Student: What are the two sequences?

Tutor: The target is the BRCT domain of Mycobacterium leprae DNA ligase: SVLPTCEGLTIVVTGSLAGFSRDDAKEAIVARGGKVAGSVSKKIAYVVVGDLPGYKYDKAVELGVPILNEDGFRLLLEQGPPVQQVVD

The starting antibody Fv, with heavy (HC) and light (LC) variable domains, is: VH: EVQLQQSGAELVKPGASVKLSCTASGFTDDEFYLHWVKQRPEQGLEWIGRIDTEDGDTKYDPKFQGKATITADTSSNTAYLQLSSLTSEDTAVYYCARSFPMQYWGQGTTLTVSS VL: DIVLTQSQKFMSTSVGDRVSVTCKASQNVGGNLAWYQQKPGQSPKALIYSASLRFSGVPDRFTGSGSGTDFTLTISNVQSEDLAEYFCQQARSGTRTFGGGTKLEIK

Co-folded model of the target and the binder:
């Protein structure tokens, strides 16, 4: 098993990640105690943004939900919050 | 091929209201923001507001609150911009634009407000 | 509200040159800045998102850089078809604002 670095976190993944398939990203989050959601809201802890993001990226920016690129996602999985990789 | 097709040019009198339309075709996503943007002759771009087509939520630049009303009809893939109490300051080209941040733009609708 | 300032309203250059269009935000917008091109008589066309990422189909001679408050669109090897007005745009604060635009003339 892995450390529960995503415990209590609900995460949205959008766009294409180079190092993760859609299923790989979901498994990585769930394995660390997190949940994956399909919709962006203020209750979302992070939006992980790959290539060719769309509406979910636009909404995350508008709502002020923290945004992670792929490197930030890897750090979240490894170290958890508050080590945040926010794409600003 | 994705397309945002806007309604035709309008010539209206001061004090009237007008409703402009923007119809989407060729898009595969069901959820998006649809924005309206104003451009007066030899002026820059002004964001009017947007509608979230998932839940109908709207947000406006404070300058346009009370002037503009954005609605959408998801069954026809059409969004609308209604402008009320028209004055010469409303004479402009109006664009609709879709998502991220504004990747897709309509062709523009020229509104002329003249007595 | 966040104000975007494009201090150069008009720029003139020649085919083959390198030109830079600047945009300064009144508040930190992180990387949430886009660039648009509007050719005479046409709708705006998106060039850059997230400060530095090109939209599909945008030539690689267009590059975006910067973060926070200071942003630049650089056009290398300028072509005659690059005659346009260029706008920056931010969405960080929940409303969107555009810079005032920079008109590029090509001789």
């Amino acid at each position: 098993s892995v450390l529960p670095t995503c415990e209590g976190l609900t995460i949205v993944v959008t766009g294409s990640l180079a190092g993760f398939s859609r299923d790989d990203a979901k498994e990585a989050i769930v394995a660390r105690g997190g949940k994956v959601a399909g919709s962006v809201s203020k209750k979302i802890a992070y939006v992980v943004v790959g290539d060719l993001p769309g509406y979910k990226y636009d909404k995350a920016v508008e709502l002020g939900v923290p945004i992670l690129n792929e490197d930030g996602f890897r750090l979240l999985l490894e170290q958890g919050p508050p080590v945040q990789q926010v794409v600003d | 091929e994705v397309q945002l097709q806007q309604s035709g040019a309008e010539l209206v009198k001061p004090g009237a209201s007008v409703k402009l339309s923007c119809t989407a075709s060729g898009f595969t996503d069901d959820e998006f923001y649809l924005h309206w943007v104003k451009q007066r002759p030899e002026q820059g771009l002004e964001w009017i507001g947007r509608i979230d087509t998932e839940d109908g939520d709207t947000k406006y630049d404070p300058k346009f609150q009370g002037k503009a009303t954005i609605t959408a009809d998801t069954s026809s893939n059409t969004a609308y911009l209604q402008l009320s109490s028209l004055t010469s300051e409303d004479t402009a080209v109006y664009y609709c634009a879709r998502s991220f941040p504004m990747q897709y733009w309509g062709q523009g609708t020229t509104l002329t407000v003249s007595s | 509200d966040i104000v975007l300032t494009q201090s150069q309203k008009f720029m003139s250059t020649s085919v083959g040159d390198r030109v830079s269009v600047t945009c300064k935000a009144s508040q930190n917008v992180g990387g949430n800045l886009a660039w648009y091109q509007q050719k005479p008589g046409q709708s705006p066309k998106a060039l850059i998102y997230s400060a530095s990422l090109r939209f599909s189909g945008v030539p690689d001679r267009f590059t975006g850089s910067g973060s926070g408050t200071d942003f630049t669109l650089t056009i290398s090897n300028v072509q005659s078809e690059d005659l346009a007005e260029y706008f920056c745009q931010q969405a960080r604060s929940g409303t969107r604002t555009f810079g005032g635009g920079t008109k590029l003339e090509i001789k």

Numbering is sequential along each chain. All structures and changes in binding are computed, and none is confirmed by measurement.

Student: Where does the antibody sit?

Tutor: On a helical stretch of the target, Y55 to E62, and the loop just before it. HC Y33 in CDR-H1 lies against target Y55, D58, K59 and E62, hydrogen-bonding to E62. HC F100 in CDR-H3 rests on target P53, G54 and Y57, with a backbone hydrogen bond to D58. Salt bridges join HC D52 and E54 to target K59, HC R50 to target E62, and LC R96 to target D58 and E62.

Student: What happens with HC R50→Y, LC L53→F and LC S93→L?

Tutor: Computed binding goes down sharply, and no reliable pose emerges. HC R50 in CDR-H2 pairs with target E62, and tyrosine lacks the charge for that. Neither LC position starts with a steady contact, so I suspect the lost arginine, although this step cannot separate the mutations.

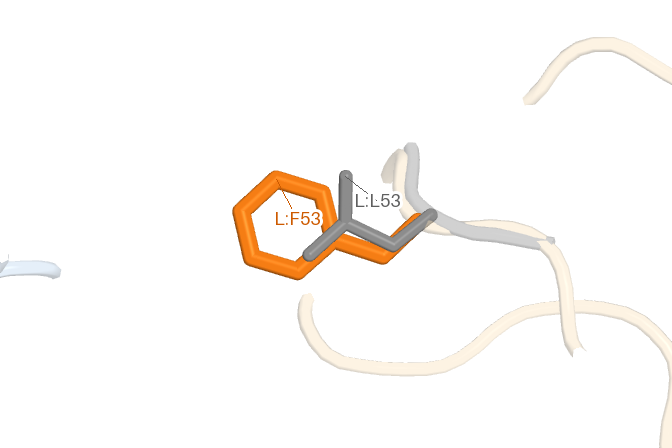
LC L53→F laid onto the earlier pose, with no target residue near enough to draw; close-ups show old side chains in gray, new ones in orange and target residues in blue. Here and below, any dashes link polar atoms that lie close in one sampled model; only those that persist from model to model count as bonds in the text.

Student: And HC F100→P with LC G30→N and N32→L?

Tutor: The predicted effect is strongly negative, with no trustworthy placement. Proline removes the aromatic ring of HC F100 and its backbone NH. In CDR-L1, leucine cannot make the hydrogen bond from LC N32 to target Y57, while LC G30 has no regular partner. Either loss could matter.

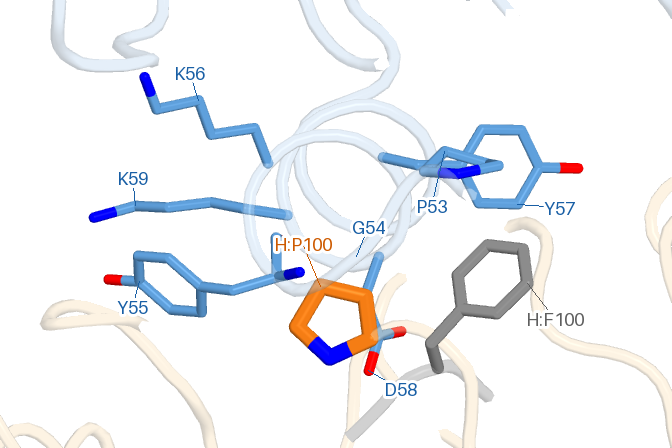
HC F100→P laid onto the earlier pose, beside target P53 through K59.

Student: What about HC Y33→V alone?

Tutor: That is expected to hurt badly, and the pose becomes uncertain. Valine is probably too short to span target Y55, D58, K59 and E62 as the tyrosine does, and it has no hydroxyl for E62.

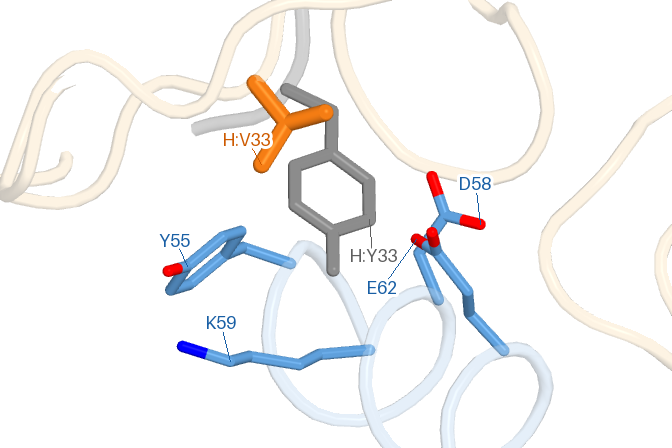
HC Y33→V laid onto the earlier pose, with target Y55, D58, K59 and E62.

Student: How do HC Y33→L, HC F100→P and LC V29→A fare?

Tutor: They are predicted to bind far worse, again without a dependable pose. Both HC rings that lie against the target are gone, a likelier cause than trimming LC V29, which has no stable contact with it.

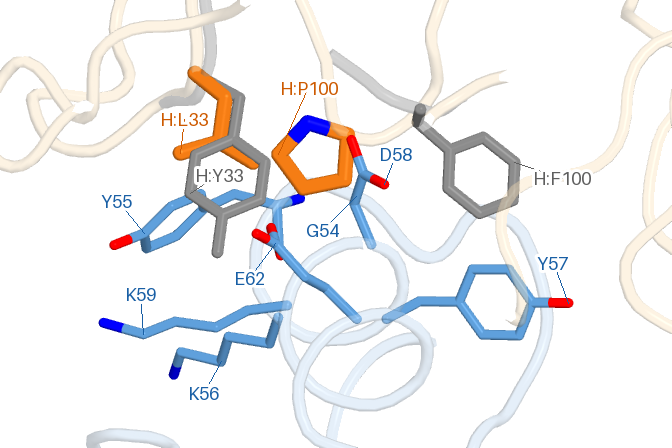
HC F100→P and Y33→L laid onto the earlier pose, with target G54 through K59 and E62.

Student: And LC S93→L by itself?

Tutor: Computed binding is essentially unchanged. The serine in CDR-L3 makes no lasting contact, and leucine only grazes target V61 and E62, apparently burying too little to matter. The starting sequence remains the working design.

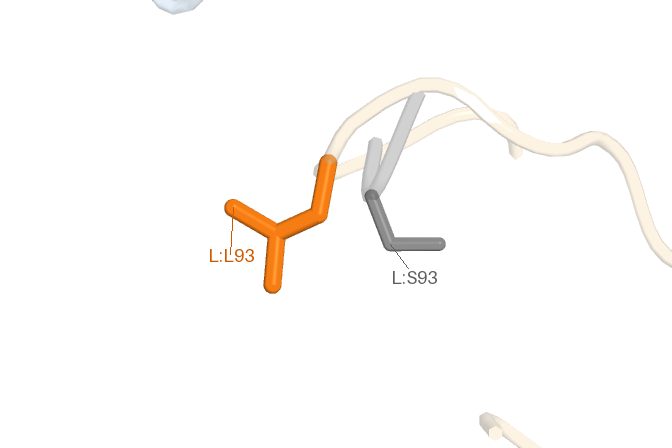
LC S93→L, with no target residue close enough to draw.

Student: What do HC F100→V, HC P101→L and LC Y49→I do?

Tutor: They are expected to reduce affinity greatly, and no convincing complex forms. HC F100 and the framework residue LC Y49 both lean on target P53, while HC P101 just brushes target D58. Smaller branched side chains may cover the target's proline poorly, but the blame cannot be divided.

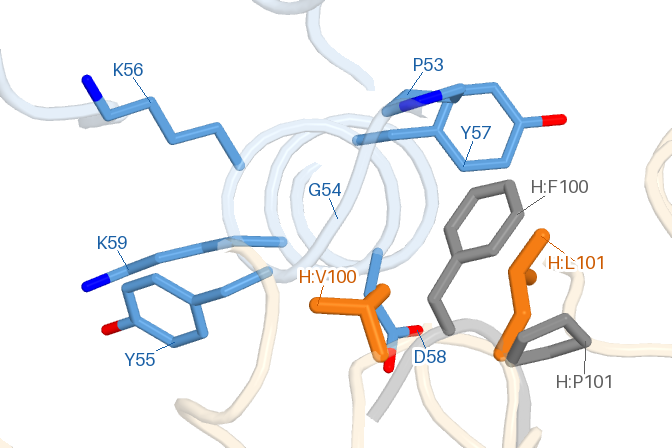
HC F100→V and P101→L laid onto the earlier pose, with target P53 through K59.

Student: What about HC P101→G with LC A91→S and T95→I?

Tutor: This is expected to help, and it becomes the working design. HC G101 makes a backbone hydrogen bond to target D58, plausibly because glycine is flexible and has the NH that proline lacks. LC S91 only skims target V61, and LC I95, like the threonine, has no steady contact.

The pose also shifts. HC E54 settles against target Y55, HC K59 pairs with target E62, and LC L53 reaches target N69. HC Y33 loses its hydrogen bond to target E62, and LC R96 its salt bridge to target D58. No single mutation can take the credit.

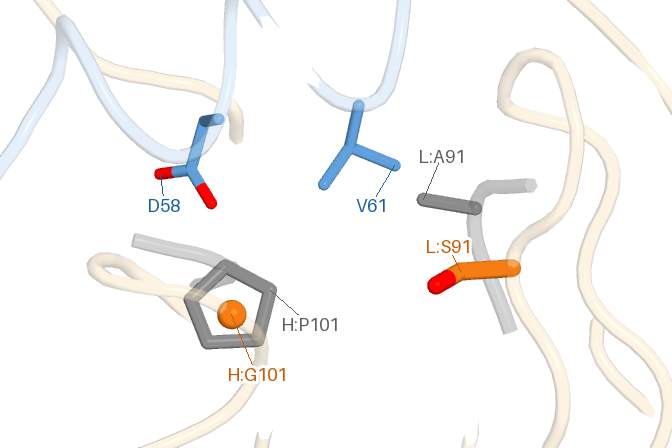
HC P101→G and LC A91→S, with target D58 and V61.

Student: And HC Y33→N, HC F100→Y and LC L53→F?

Tutor: Computed binding falls steeply, leaving no reliable pose. Asparagine gives up the broad face of HC Y33, and the added hydroxyl at HC 100 may fit poorly near target P53 and Y57. The effect of enlarging LC L53, beside target N69, cannot be read here.

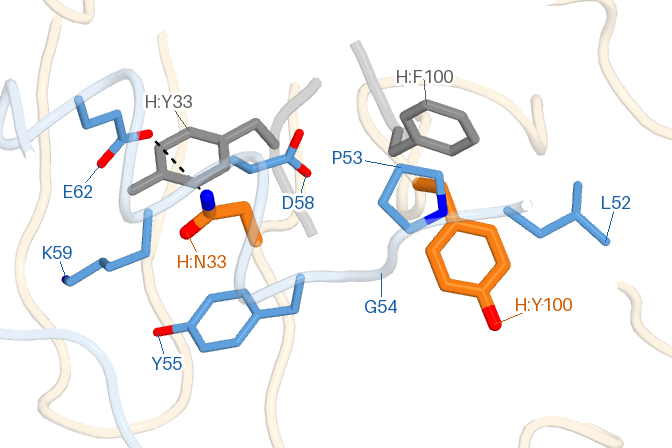
HC F100→Y and Y33→N, with target L52 through Y55, D58, K59 and E62.

Student: How about HC E31→K, LC L53→F and LC S93→L?

Tutor: The predicted effect is positive, and the working design takes all three. In CDR-L2, LC F53 spreads over target I67, L68 and N69, where leucine reaches only N69. HC K31 lies against target Y55 as the glutamate does, LC L93 lightly touches target V61 through G64, and HC F100 loses contact with target G54. The wider nonpolar coverage by LC F53 is a plausible reason, though it is not isolated.

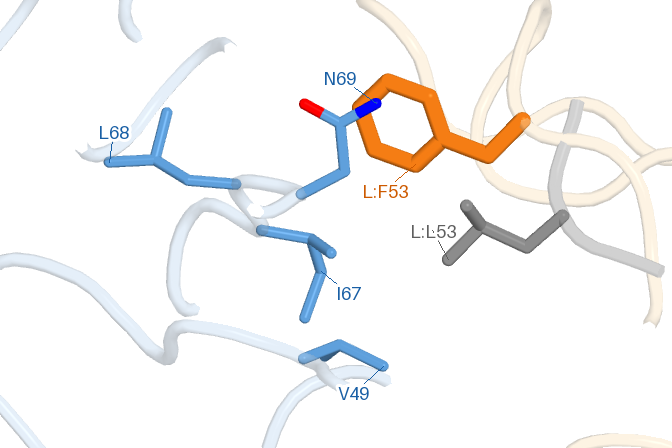
LC L53→F, with target V49, I67, L68 and N69.

Student: What does HC F100→L do alone?

Tutor: It is predicted to bind worse. Leucine keeps target P53, Y57 and the backbone bond to D58, but misses target V49, which the phenylalanine now reaches. The larger, flat ring seems to fill this hydrophobic patch better.

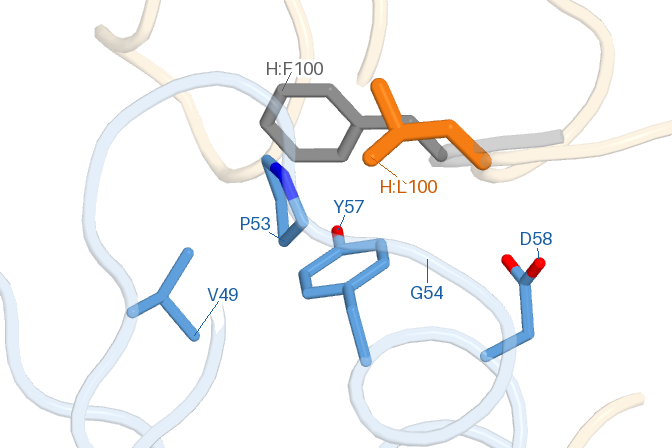
HC F100→L, with target V49, P53, G54, Y57 and D58.

Student: And HC Y33→I with LC F53→L and L93→S?

Tutor: That is expected to reduce affinity. HC I33 keeps target Y55, D58 and E62 but loses target K59. LC L53 lets go of target I67 through N69, and LC S93 only grazes target E62. HC F100 regains target G54, yet the thinner packing elsewhere probably outweighs it.

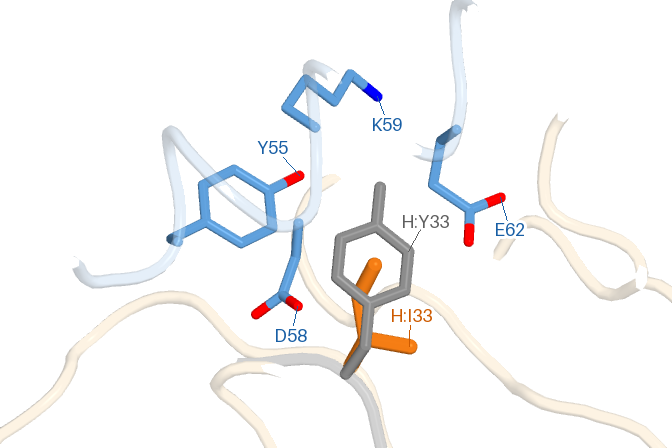
HC Y33→I, with target Y55, D58, K59 and E62.

Student: What about HC F100→L, HC G101→P and LC S91→L?

Tutor: Computed binding goes down a long way. HC L100 touches target Y57 and D58 but loses V49 and P53, and both CDR-H3 backbone bonds to target D58 disappear. LC L91 skims target V61 just as serine does, and LC Y49 picks up target P53. The drop exceeds that of HC F100→L alone, suggesting that the proline, LC L91 or both add to the cost.

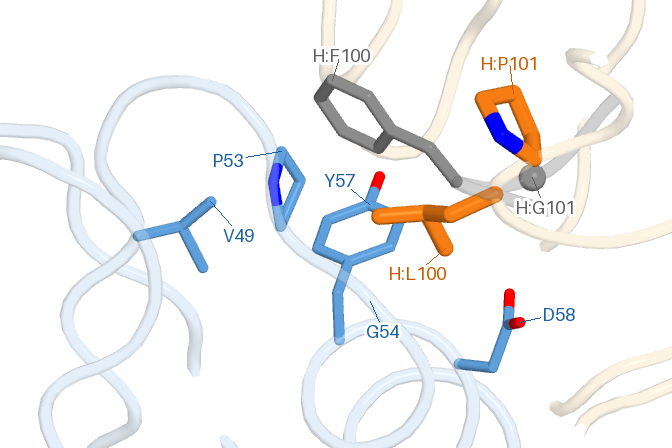
HC F100→L and G101→P, with target V49, P53, G54, Y57 and D58.

Student: And HC D52→Q?

Tutor: It is expected to enhance affinity and joins the working design. The aspartate in CDR-H2 packs against and hydrogen-bonds to target Y55 and pairs with target K59, whereas glutamine hardly touches Y55. HC E54 now makes a salt bridge with target K59, while LC R96 loses its own with target E62. These contacts do not really explain the gain; perhaps one acid beside the target's lysine works better than two crowded together.

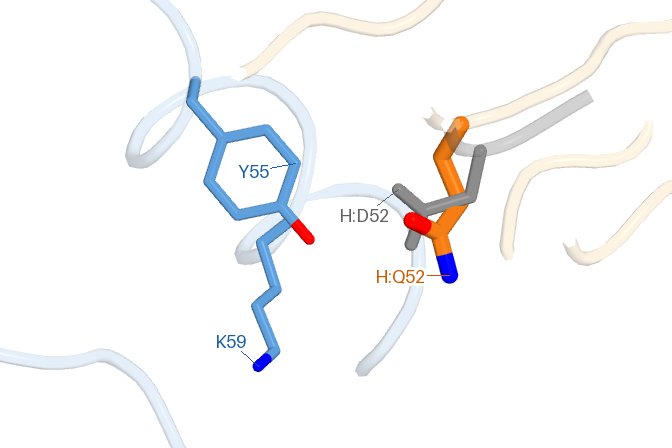
HC D52→Q, with target Y55 and K59.

Student: How do HC R50→Y, Q52→D and G56→M fare?

Tutor: They are expected to hurt considerably. HC Y50 offers target E62 a hydrogen bond in place of a salt bridge. HC D52 recovers its old contacts, but HC Y33 and E54 lose theirs with target K59. HC M56, like the glycine, stays clear of the target, and LC S50 gains a hydrogen bond to target Y57. Undoing the glutamine and removing the positive charge probably both contribute.

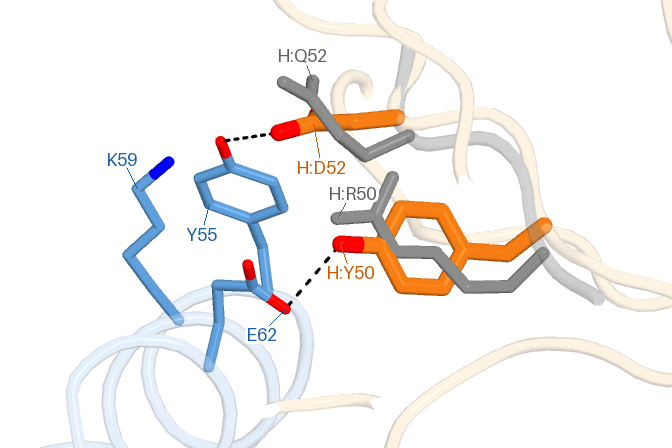
HC Q52→D and R50→Y, with target Y55, K59 and E62.

Student: What about HC G56→M on its own?

Tutor: The predicted effect is neutral, so it is not kept. Neither residue holds a contact with the target, although HC Y33 regains its hydrogen bond to target E62. This points to the other two mutations as the cause of the previous step's drop.

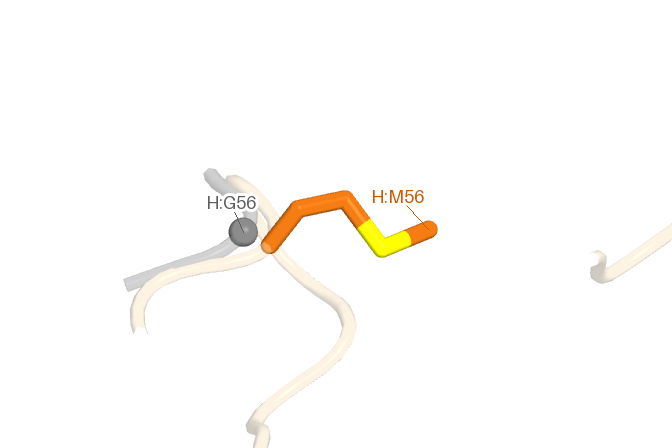
HC G56→M, with no target residue close enough to draw.

Student: And HC Q52→G, G101→F and Y104→N?

Tutor: That variant is predicted to bind much worse and has no credible pose. HC Q52 and Y104 only brush target Y55 and L52, respectively. Phenylalanine at HC 101 may crowd the spot where the glycine backbone meets target D58, but the other mutations could disturb their loops too.

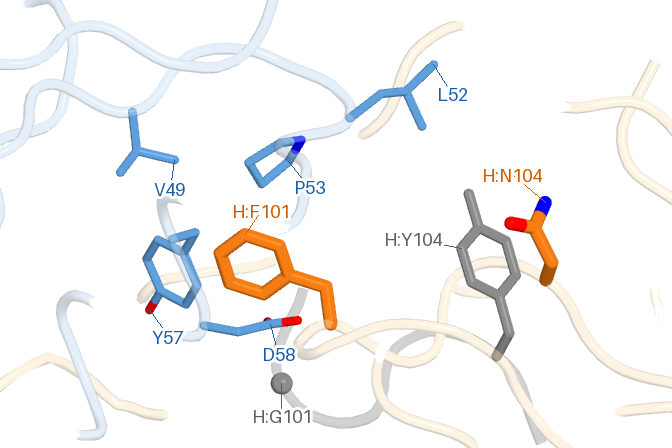
HC G101→F and Y104→N, with target V49, L52, P53, Y57 and D58.

Student: Which design comes out best overall?

Tutor: The one carrying HC E31→K, D52→Q and P101→G with LC L53→F, A91→S, S93→L and T95→I. It has a confidently modelled interface and is predicted to bind far better than the start.

Its sequence is: VH: EVQLQQSGAELVKPGASVKLSCTASGFTDDKFYLHWVKQRPEQGLEWIGRIQTEDGDTKYDPKFQGKATITADTSSNTAYLQLSSLTSEDTAVYYCARSFGMQYWGQGTTLTVSS VL: DIVLTQSQKFMSTSVGDRVSVTCKASQNVGGNLAWYQQKPGQSPKALIYSASFRFSGVPDRFTGSGSGTDFTLTISNVQSEDLAEYFCQQSRLGIRTFGGGTKLEIK

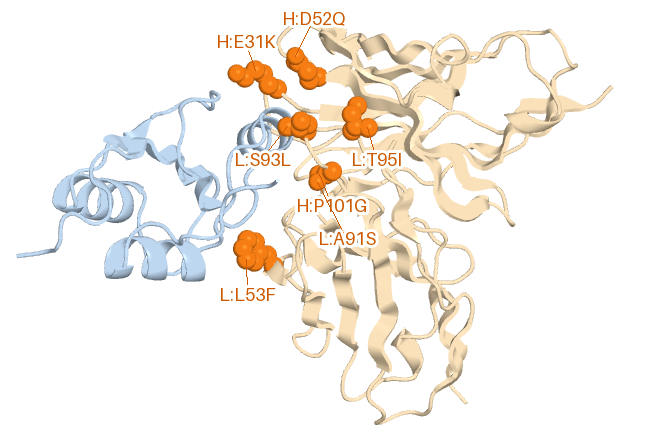
The whole final complex, with the target in pale blue, the binder in pale orange and side chains that differ from the start as orange spheres.

Student: So what does this target want from a binder?

Tutor: The predictions favor aromatic cover: tyrosine at HC 33 across target Y55, D58, K59 and E62, and phenylalanine at HC 100 on target V49, P53 and Y57, with LC Y49 alongside. Phenylalanine at LC 53 extends that cover to target I67 through N69, and glycine at HC 101 offers its backbone to target D58, though both arrive with other mutations.

They also favor matched charges, with HC R50 and K59 facing target E62 and HC E54 facing target K59, next to neutral glutamine rather than aspartate at HC 52. They disfavor smaller side chains at HC 33 and 100 and, less certainly, bulk or proline at HC 101 and loss of the charge at HC 50. Enlarging peripheral residues such as LC 93 or HC 56 brings no computed gain on its own.